User: What is the starting design, and how does it sit on its target?
Target, a DUF1508 domain-containing protein from Amycolatopsis: MAAARFQIFRAESDRVLWRFLSANNRSIARSAEDFPDPGACMVSLKELIRVVDTASILTVRTGQGLWRWQLRAGSADLAVSGRQYQRRIRASDAGSAFQDLAGKVQDVADLRAVSFDRTGT
Starting nanobody: QVQLVESGGGLVQPGGSLRLSCVASGFTNNTGGMNWFRQAPGKEREFVAGVYLSGNRTYYADSVKGRFTVSRDDAKNTVYLQMNSLKPEDTGVYYCKRLDLSSFEFLWGQGTQVTVSS

Backbone model:
């Protein structure tokens, strides 16, 4: 049975991102930035996991009139929602749910279990 | 409303130096990623340097390591690119890039021309 999990993947132009997938492989969140290589992305992901419990969830109205959430820690946005929501409260609840799930990934062994997966599924 | 504005480009001889600035305004987010890219005539944009998360992480393309330094001033929402020991192959338009949350796309500045020639 698949669990909610992080993936590091290559996007176009050899840029690297992380995403957080539900057990059903739906995109919950992604990195708010792309990275030059998997190592840089992993460093950013480890920092996200380290601070996720104390970070703030903000909601942002999109140009299409829908809602997304973003996760902010200190001076930096670290994650954004993987999808848009019809209502602000749904985006806010989804962001809080991401914090709860991501906050359970806490030790080095769990972090090393983060899958490095290829684009295409 | 949201803007990235590059400045500091110009004409310089090989071996010279330039300092580029990228000023961000109108953004509600402050990601760790303000990145420099460049585009030479007839080529695609390529990554040059970036500053990420908390300003403690910097990354450089191999072609510029040891010659270029990226830094940022959070109070001014500004990222700098110090370019030393410039070579003709550094010629191009230099752009900065950052996530724009209102569109959920990465936003590019208009660019600043750097020309390294005798």
């Amino acid at each position: 049975m698949a669990a909610a999990r992080f993936q590091i993947f290559r996007a176009e132009s050899d840029r690297v991102l992380w995403r957080f997938l539900s057990a059903n492989n739906r995109s919950i969140a992604r990195s708010a930035e792309d990275f030059p290589d998997p190592g840089a992305c992993m460093v950013s992901l480890k920092e996200l996991i380290r601070v996720v419990d104390t970070a703030s969830i903000l909601t942002v109205r999109t140009g299409q009139g829908l809602w997304r959430w973003q996760l902010r820690a200190g001076s930096a946005d670290l994650a954004v929602s993987g999808r848009q929501y019809q209502r602000r409260i749904r985006a806010s609840d989804a962001g809080s749910a991401f914090q709860d799930l991501a906050g359970k990934v806490q030790d080095v062994a769990d972090l090393r279990a983060v899958s490095f997966d290829r684009t295409g599924t | 409303q949201v803007q990235l504005v590059e400045s500091g480009g110009g004409l310089v001889q090989p071996g010279g130096s330039l300092r580029l600035s990228c000023v961000a305004s109108g953004f509600t987010n402050n990601t760790g990623g303000m990145n420099w890219f460049r585009q030479a005539p007839g080529k695609e944009r390529e990554f040059v340097a970036g500053v990420y998360l908390s300003g403690n992480r910097t990354y450089y393309a191999d072609s510029v390591k040891g010659r270029f330094t990226v830094s940022r001033d959070d109070a001014k929402n500004t990222v700098y690119l110090q370019m030393n020991s410039l070579k003709p192959e550094d010629t191009g338009v230099y752009y900065c890039k950052r996530l724009d949350l209102s569109s959920f796309e990465f936003l590019w500045g208009q660019g600043t021309q750097v020309t390294v020639s005798s």

Expert: The structures and outcomes here are all computed, not measured. Numbering is sequential along each chain, not an antibody scheme. The binder's CDR2 covers the target's Glu33–Pro36 loop and the neighbouring helix, CDR1 reaches target Ser75, and CDR3 meets target Asp34, Arg68 and Val80. Each round is compared with the parent, the best design so far.

User: Take Tyr52Arg + Leu53Val in CDR2. Tyr52 hydrogen-bonds to target Arg15 and rests against Glu33, Phe35 and Pro36; Leu53 grazes target Ala76. Does predicted binding drop?

Expert: Yes, sharply, and no reliable pose emerges. Arginine may suit that ring-lined patch poorly, though valine could share the blame.

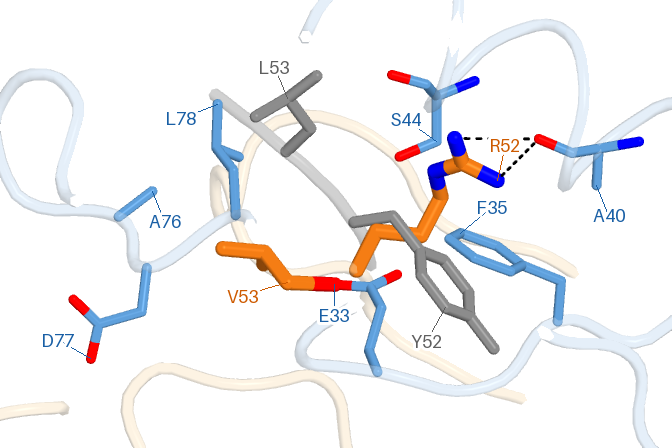
Tyr52Arg + Leu53Val near target Glu33, Phe35 and Ala76, with old side chains gray, new ones orange and target residues blue. Throughout, dashed lines are the polar contacts of just the one model drawn; only those that persist from model to model count as bonds in the text.

User: In CDR1, Asn29 skims target Gln70, Arg72 and Asp77, and Gly32 skims that same aspartate. Does Asn29Phe + Gly32Leu strengthen the modelled hold?

Expert: No, predicted binding weakens, and the placement is uncertain. Leucine may need room that glycine leaves free.

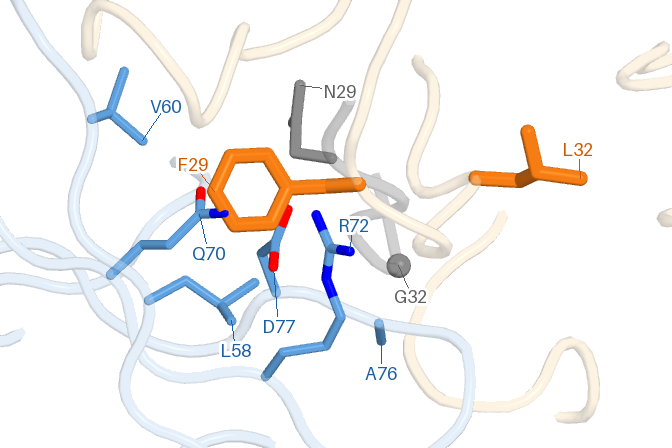
Asn29Phe + Gly32Leu laid onto the parent's pose, near target Gln70, Arg72 and Asp77.

User: Asn29Phe + Leu53Gly replaces the light contacts with target Gln70, Arg72, Asp77 and Ala76. Is the prediction better, worse or a tie?

Expert: Far better, and this becomes the parent. Phe29 finds no lasting partner, but Gly53's backbone hydrogen-bonds to target Glu33. Binder Phe106 also gains target Glu12 and Arg15. Shedding bulk may let CDR2 settle closer, although neither swap is tested alone.

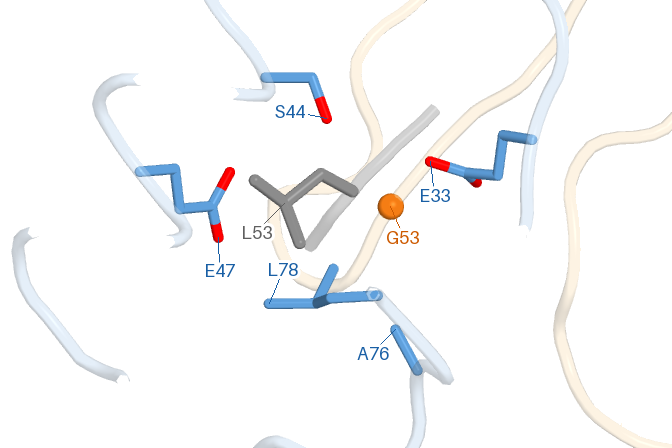
Leu53Gly near target Glu33, Glu47 and Ala76.

User: Tyr59 in CDR2 leans on target Pro36 and Ala40; Ser102 in CDR3 brushes target Thr62, Gly63 and Arg68. With Tyr59Phe + Ser102Asp, does predicted binding fall?

Expert: Yes, steeply. With no dependable pose, the effects of the lost hydroxyl and the added charge cannot be separated.

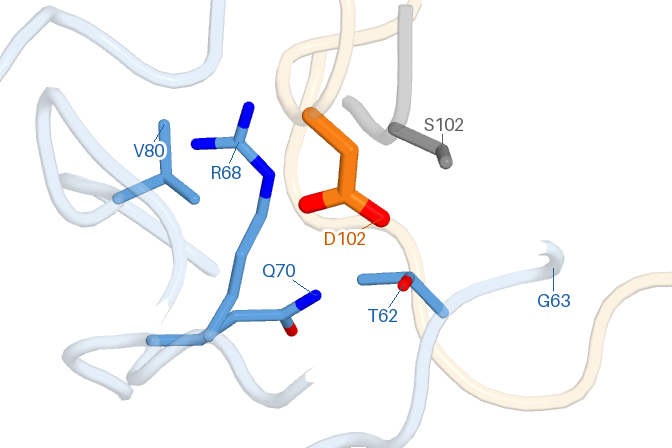
Ser102Asp laid onto the parent's pose, near target Thr62, Gly63 and Arg68.

User: Thr31 in CDR1 touches target Ser75 and Ala76 and bonds to Asp77's backbone; Ser54 in CDR2 hydrogen-bonds to target Glu47. Does Thr31Asn + Ser54Thr tighten the predicted grip?

Expert: Yes, and both carry forward. Asn31 bonds to target Ser75's backbone and, through its own backbone, to Asp77. Thr54 keeps the bond to target Glu47, adds a backbone one, and nestles against that residue and Ala73. Threonine's extra methyl plausibly improves the fit while preserving the hydroxyl, but either swap could drive the gain.

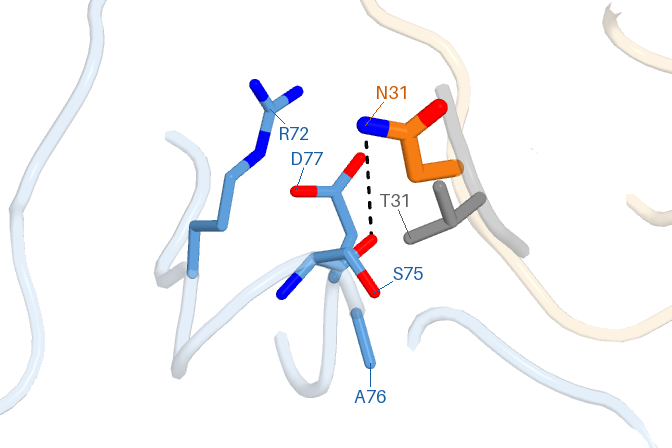
Thr31Asn near target Ser75, Ala76 and Asp77.

User: In CDR2, Arg57 touches target Val43 and salt-bridges Glu47, while Tyr59 covers target Pro36 and Ala40. How does Arg57Ser + Tyr59Thr rate in the model: better, worse or tie?

Expert: Better, making it the new parent. Ser57 only grazes target Val43, and Thr59 keeps just Pro36. Elsewhere, binder Asn35 gains a bond to target Asp34's backbone and binder Asp74 reaches target Ser75, while Tyr52 loses its bond to target Arg15. Smaller side chains may allow a reseating worth more than the salt bridge.

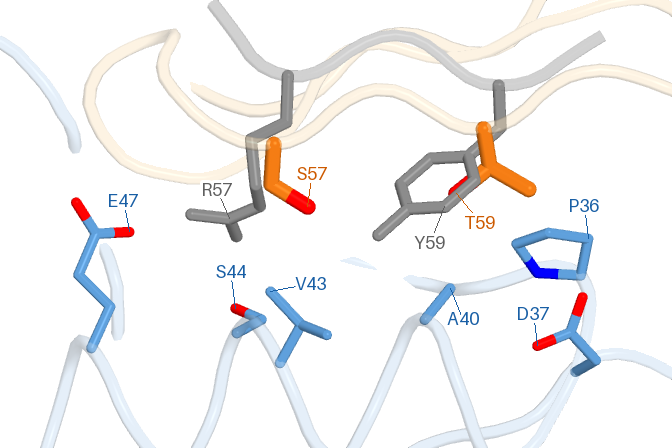
Arg57Ser + Tyr59Thr near target Pro36, Ala40, Val43 and Glu47.

User: Tyr52 now lies against target Phe35 and Pro36, and Asn56 in CDR2 has no regular partner. Does Tyr52Gln + Asn56Arg lower predicted binding?

Expert: Yes, greatly, leaving no trustworthy pose. Glutamine lacks a flat ring to set against those residues, which may matter, though the arginine is also suspect.

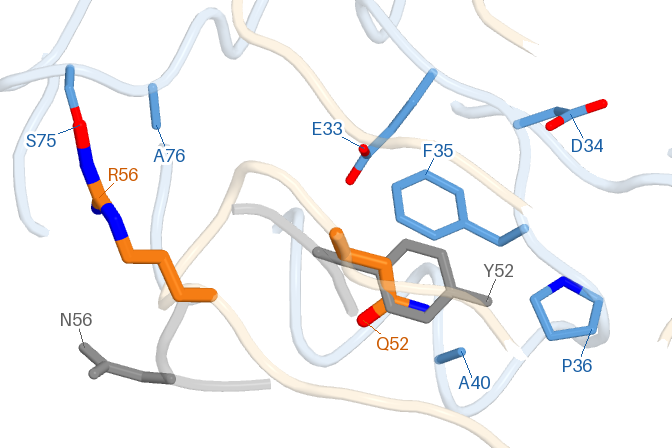
Tyr52Gln + Asn56Arg near target Phe35, Pro36 and Ser75.

User: Gly53's backbone bonds to target Glu33, and Thr59 touches target Pro36. Is Gly53Leu + Thr59Tyr expected to strengthen binding?

Expert: No, it is predicted to weaken it. Leu53 keeps the backbone bond and touches target Ala76, and Tyr59 regains target Ala40. However, binder Asn35 loses its bonds to target Asp34, and Thr54 loses its backbone bond to target Glu47. The restored bulk seems to cost polar contacts nearby.

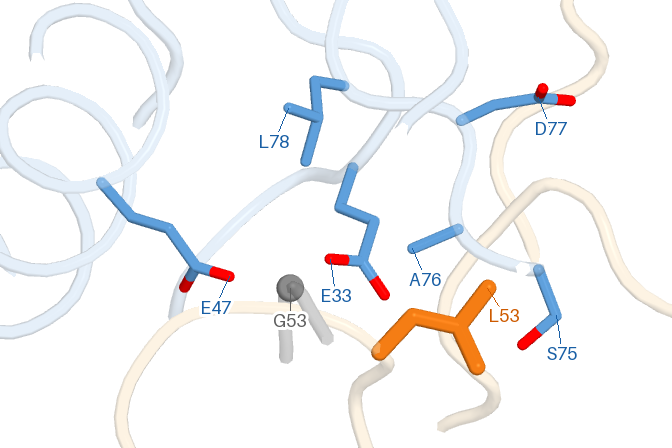
Gly53Leu near target Glu33, Glu47 and Ala76.

User: Ser57 brushes target Val43, and Leu99 in CDR3 sits against target Glu33 and Asp34. What is the forecast for Ser57Arg + Leu99Phe: better, worse or tie?

Expert: Far worse, with no settled placement. Both swaps add bulk, so crowding is possible, but no contacts confirm it.

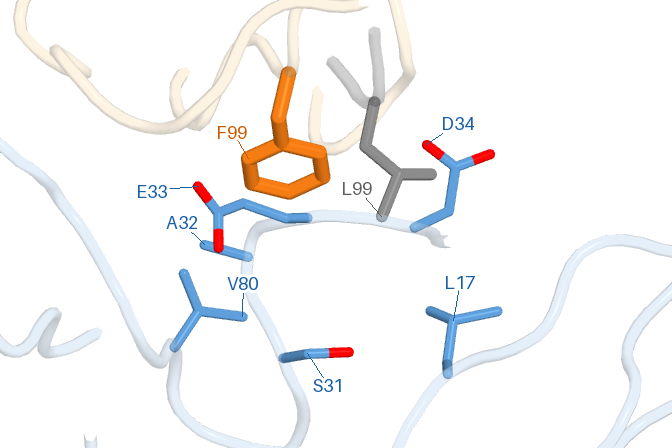
Leu99Phe near target Ala32, Glu33 and Asp34.

User: Leu99Phe + Leu101Val changes that leucine by target Glu33 and Asp34, plus its CDR3 neighbour, which touches target Ala32 and Asp77. Does computed binding drop?

Expert: No, it holds about steady, and the parent stays. Phe99 meets target Arg30, Ala32 and Val80, with a backbone bond to Glu33. Val101 moves to target Val60, Arg68 and Val80. Binder Asn35 loses its bonds to target Asp34, so new packing apparently offsets lost hydrogen bonds.

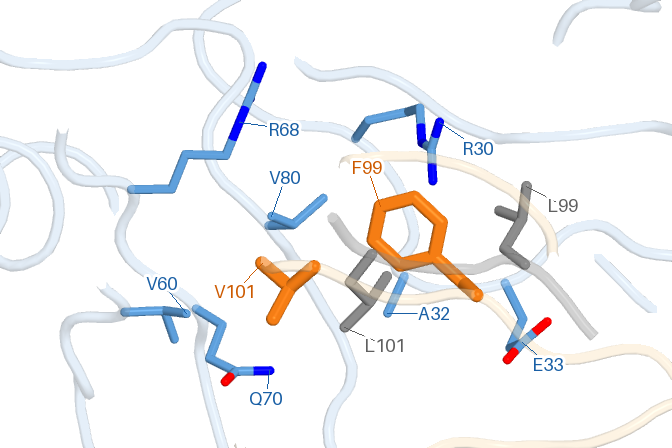
Leu99Phe + Leu101Val near target Arg30, Ala32, Val60 and Val80.

User: Thr54 grips target Glu47 and touches Ala73; Leu99 still lies by target Glu33 and Asp34. Does Thr54Ser + Leu99Phe improve the modelled hold?

Expert: No, predicted binding is much weaker, and no convincing pose appears. The missing methyl may matter, or Phe99 may fit only alongside the smaller Val101.

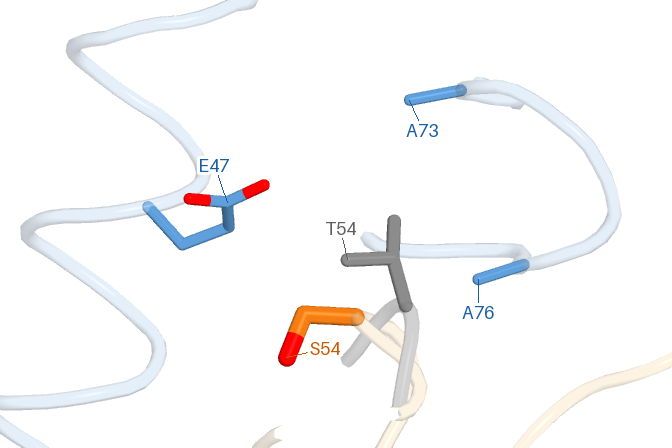
Thr54Ser near target Glu47, Ala73 and Ala76.

User: Asn30 in CDR1 hydrogen-bonds to target Asp77. Lys97 in CDR3 salt-bridges target Asp34, close to the similarly charged Arg15. Is Asn30Glu + Lys97Gln predicted better, worse or tied?

Expert: Far worse. The pose shifts, neither new residue holds a contact, and binder Thr54 loses its bonds to target Glu47. Glu30 is probably repelled by target Asp77, while neutral Gln97 forfeits the salt bridge.

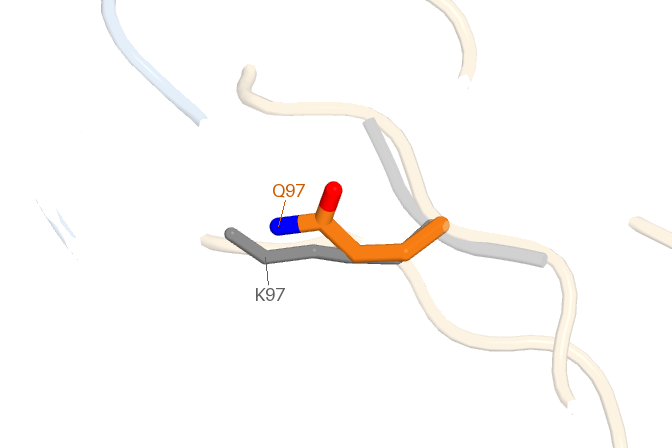
Lys97Gln with the old binder laid onto the new pose, and no target residue close enough to draw.

User: Asn31 touches target Ser75 and pairs backbones with Asp77; Phe104 in CDR3 rests on target Arg30 and Val80. Does predicted binding decline with Asn31Val + Phe104Glu?

Expert: Yes, it drops. Glu104 forms salt bridges with target Arg30 and Arg68 but leaves Val80, and Val31 has no stable contact. The new charge pairs seemingly cannot repay the lost ring packing and CDR1 anchoring.

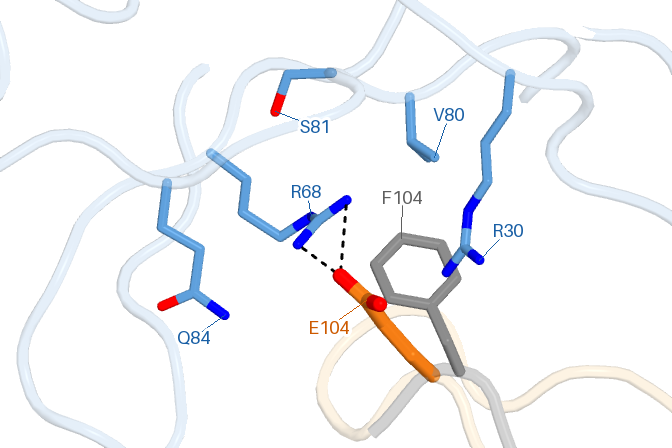
Phe104Glu near target Arg30, Arg68 and Val80.

User: Tyr52Leu + Leu101Asp replaces the ring on target Phe35 and Pro36 and the leucine by target Ala32 and Asp77. Does it strengthen computed binding?

Expert: No, predicted binding becomes far weaker, without a credible pose. Besides losing the ring, it puts an acid near target Asp77, which is likely unfavourable.

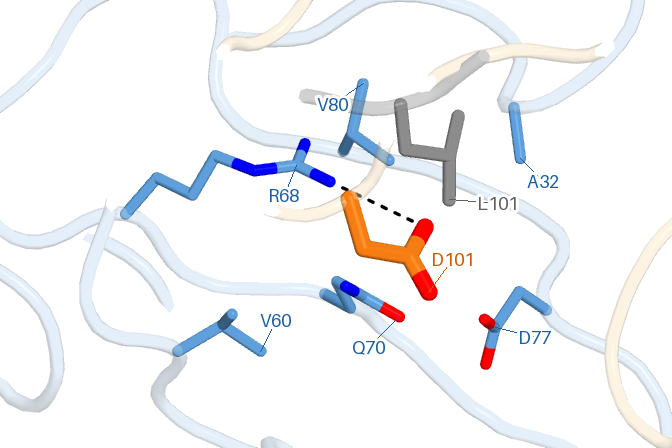
Leu101Asp near target Ala32, Arg68 and Asp77.

User: Asn35 in CDR1 hydrogen-bonds to target Arg15 and Asp34; Leu101 touches target Ala32 and Asp77. Better, worse or tie for Asn35Lys + Leu101Gly in the model?

Expert: Far worse, with the placement unresolved. Lysine cannot mimic an amide that both donates and accepts hydrogen bonds, and glycine offers no side chain to pack; either could be responsible.

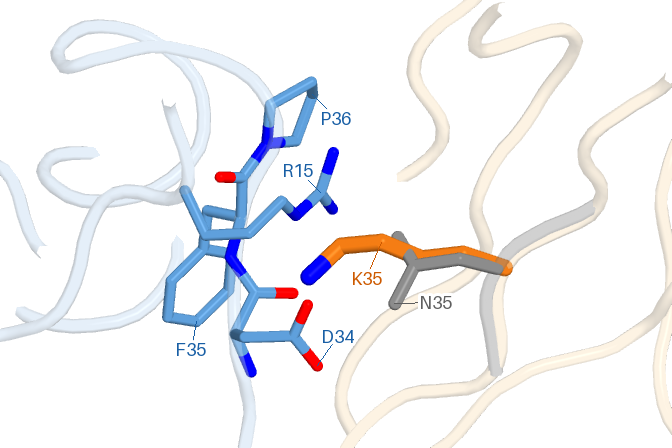
Asn35Lys laid onto the parent's pose, near target Arg15 and Asp34.

User: Tyr52Leu + Leu101Asn alters the contacts with target Phe35 and Pro36, and with Ala32 and Asp77, using uncharged residues. Does predicted binding drop?

Expert: Yes, heavily, again with no reliable pose. Charge at binder position 101 therefore seems not to be the whole explanation; losing the ring or the hydrophobic leucine may suffice.

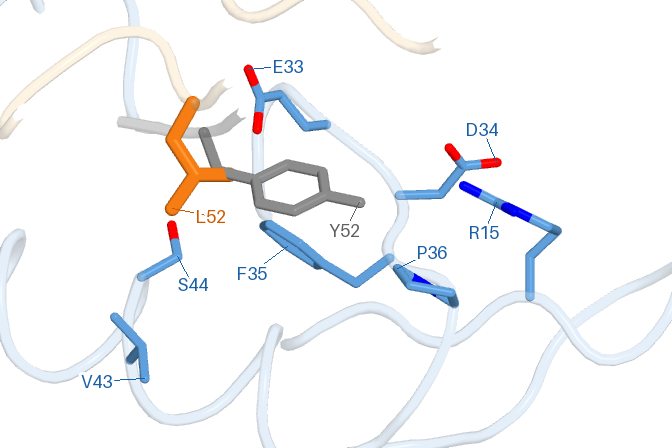
Tyr52Leu near target Glu33, Phe35 and Pro36.

User: Tyr52 covers target Phe35 and Pro36, and Phe104 covers target Arg30 and Val80. Does Tyr52Ala + Phe104Asp strengthen the predicted hold?

Expert: No, modelled binding is far weaker, and no clear pose forms. Removing both rings probably strips too much packing surface.

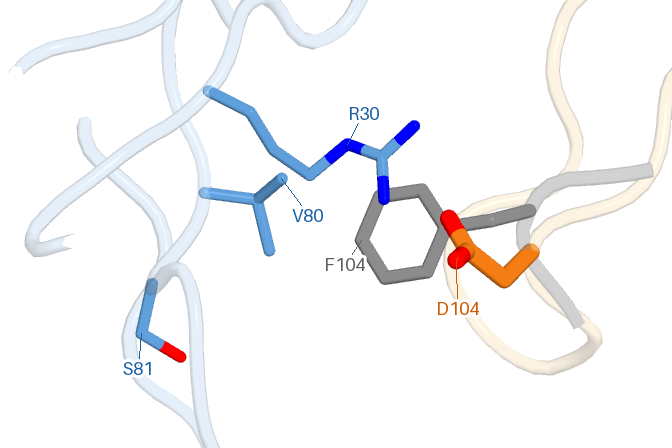
Phe104Asp laid onto the parent's pose, near target Arg30, Val80 and Ser81.

User: Which design comes out best?

Expert: The one carrying Asn29Phe + Thr31Asn + Leu53Gly + Ser54Thr + Arg57Ser + Tyr59Thr. Its predicted binding is far better than the start's, with a confidently modelled interface.
Final sequence: QVQLVESGGGLVQPGGSLRLSCVASGFTFNNGGMNWFRQAPGKEREFVAGVYGTGNSTTYADSVKGRFTVSRDDAKNTVYLQMNSLKPEDTGVYYCKRLDLSSFEFLWGQGTQVTVSS

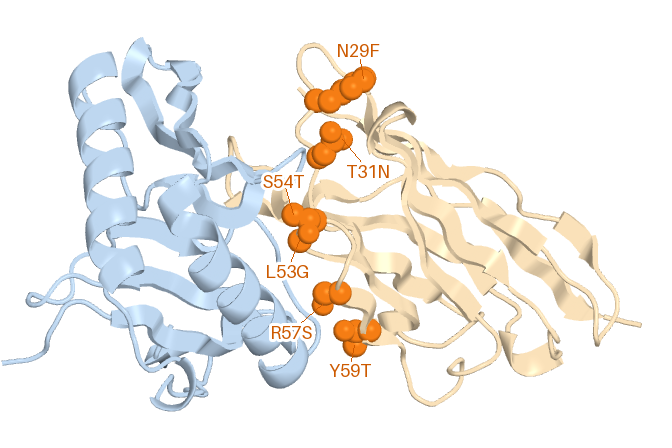
The whole final complex, with the target pale blue, the binder pale orange and side chains that differ from the start as orange spheres.

User: What does this target want from a binder?

Expert: Since every round pairs two swaps, single-position lessons are inferences. The predictions favor an aromatic ring at binder position 52 against target Phe35 and Pro36; every variant replacing it fares far worse. Around it, they favor compact residues: Gly53, Ser57, Thr59, and Thr54 with its hydroxyl for target Glu47.

They also favor polar anchors, with Asn30 and Asn31 at target Ser75 and Asp77, Asn35 between target Arg15 and Asp34, and positive Lys97 facing target Asp34. In CDR3, they favor hydrophobic side chains at 99, 101 and 104, with Phe106 against target Arg15 and Asp34.

They argue against restoring bulk in CDR2, placing acids near target Asp77, and trading nonpolar packing for charge, even where new salt bridges form.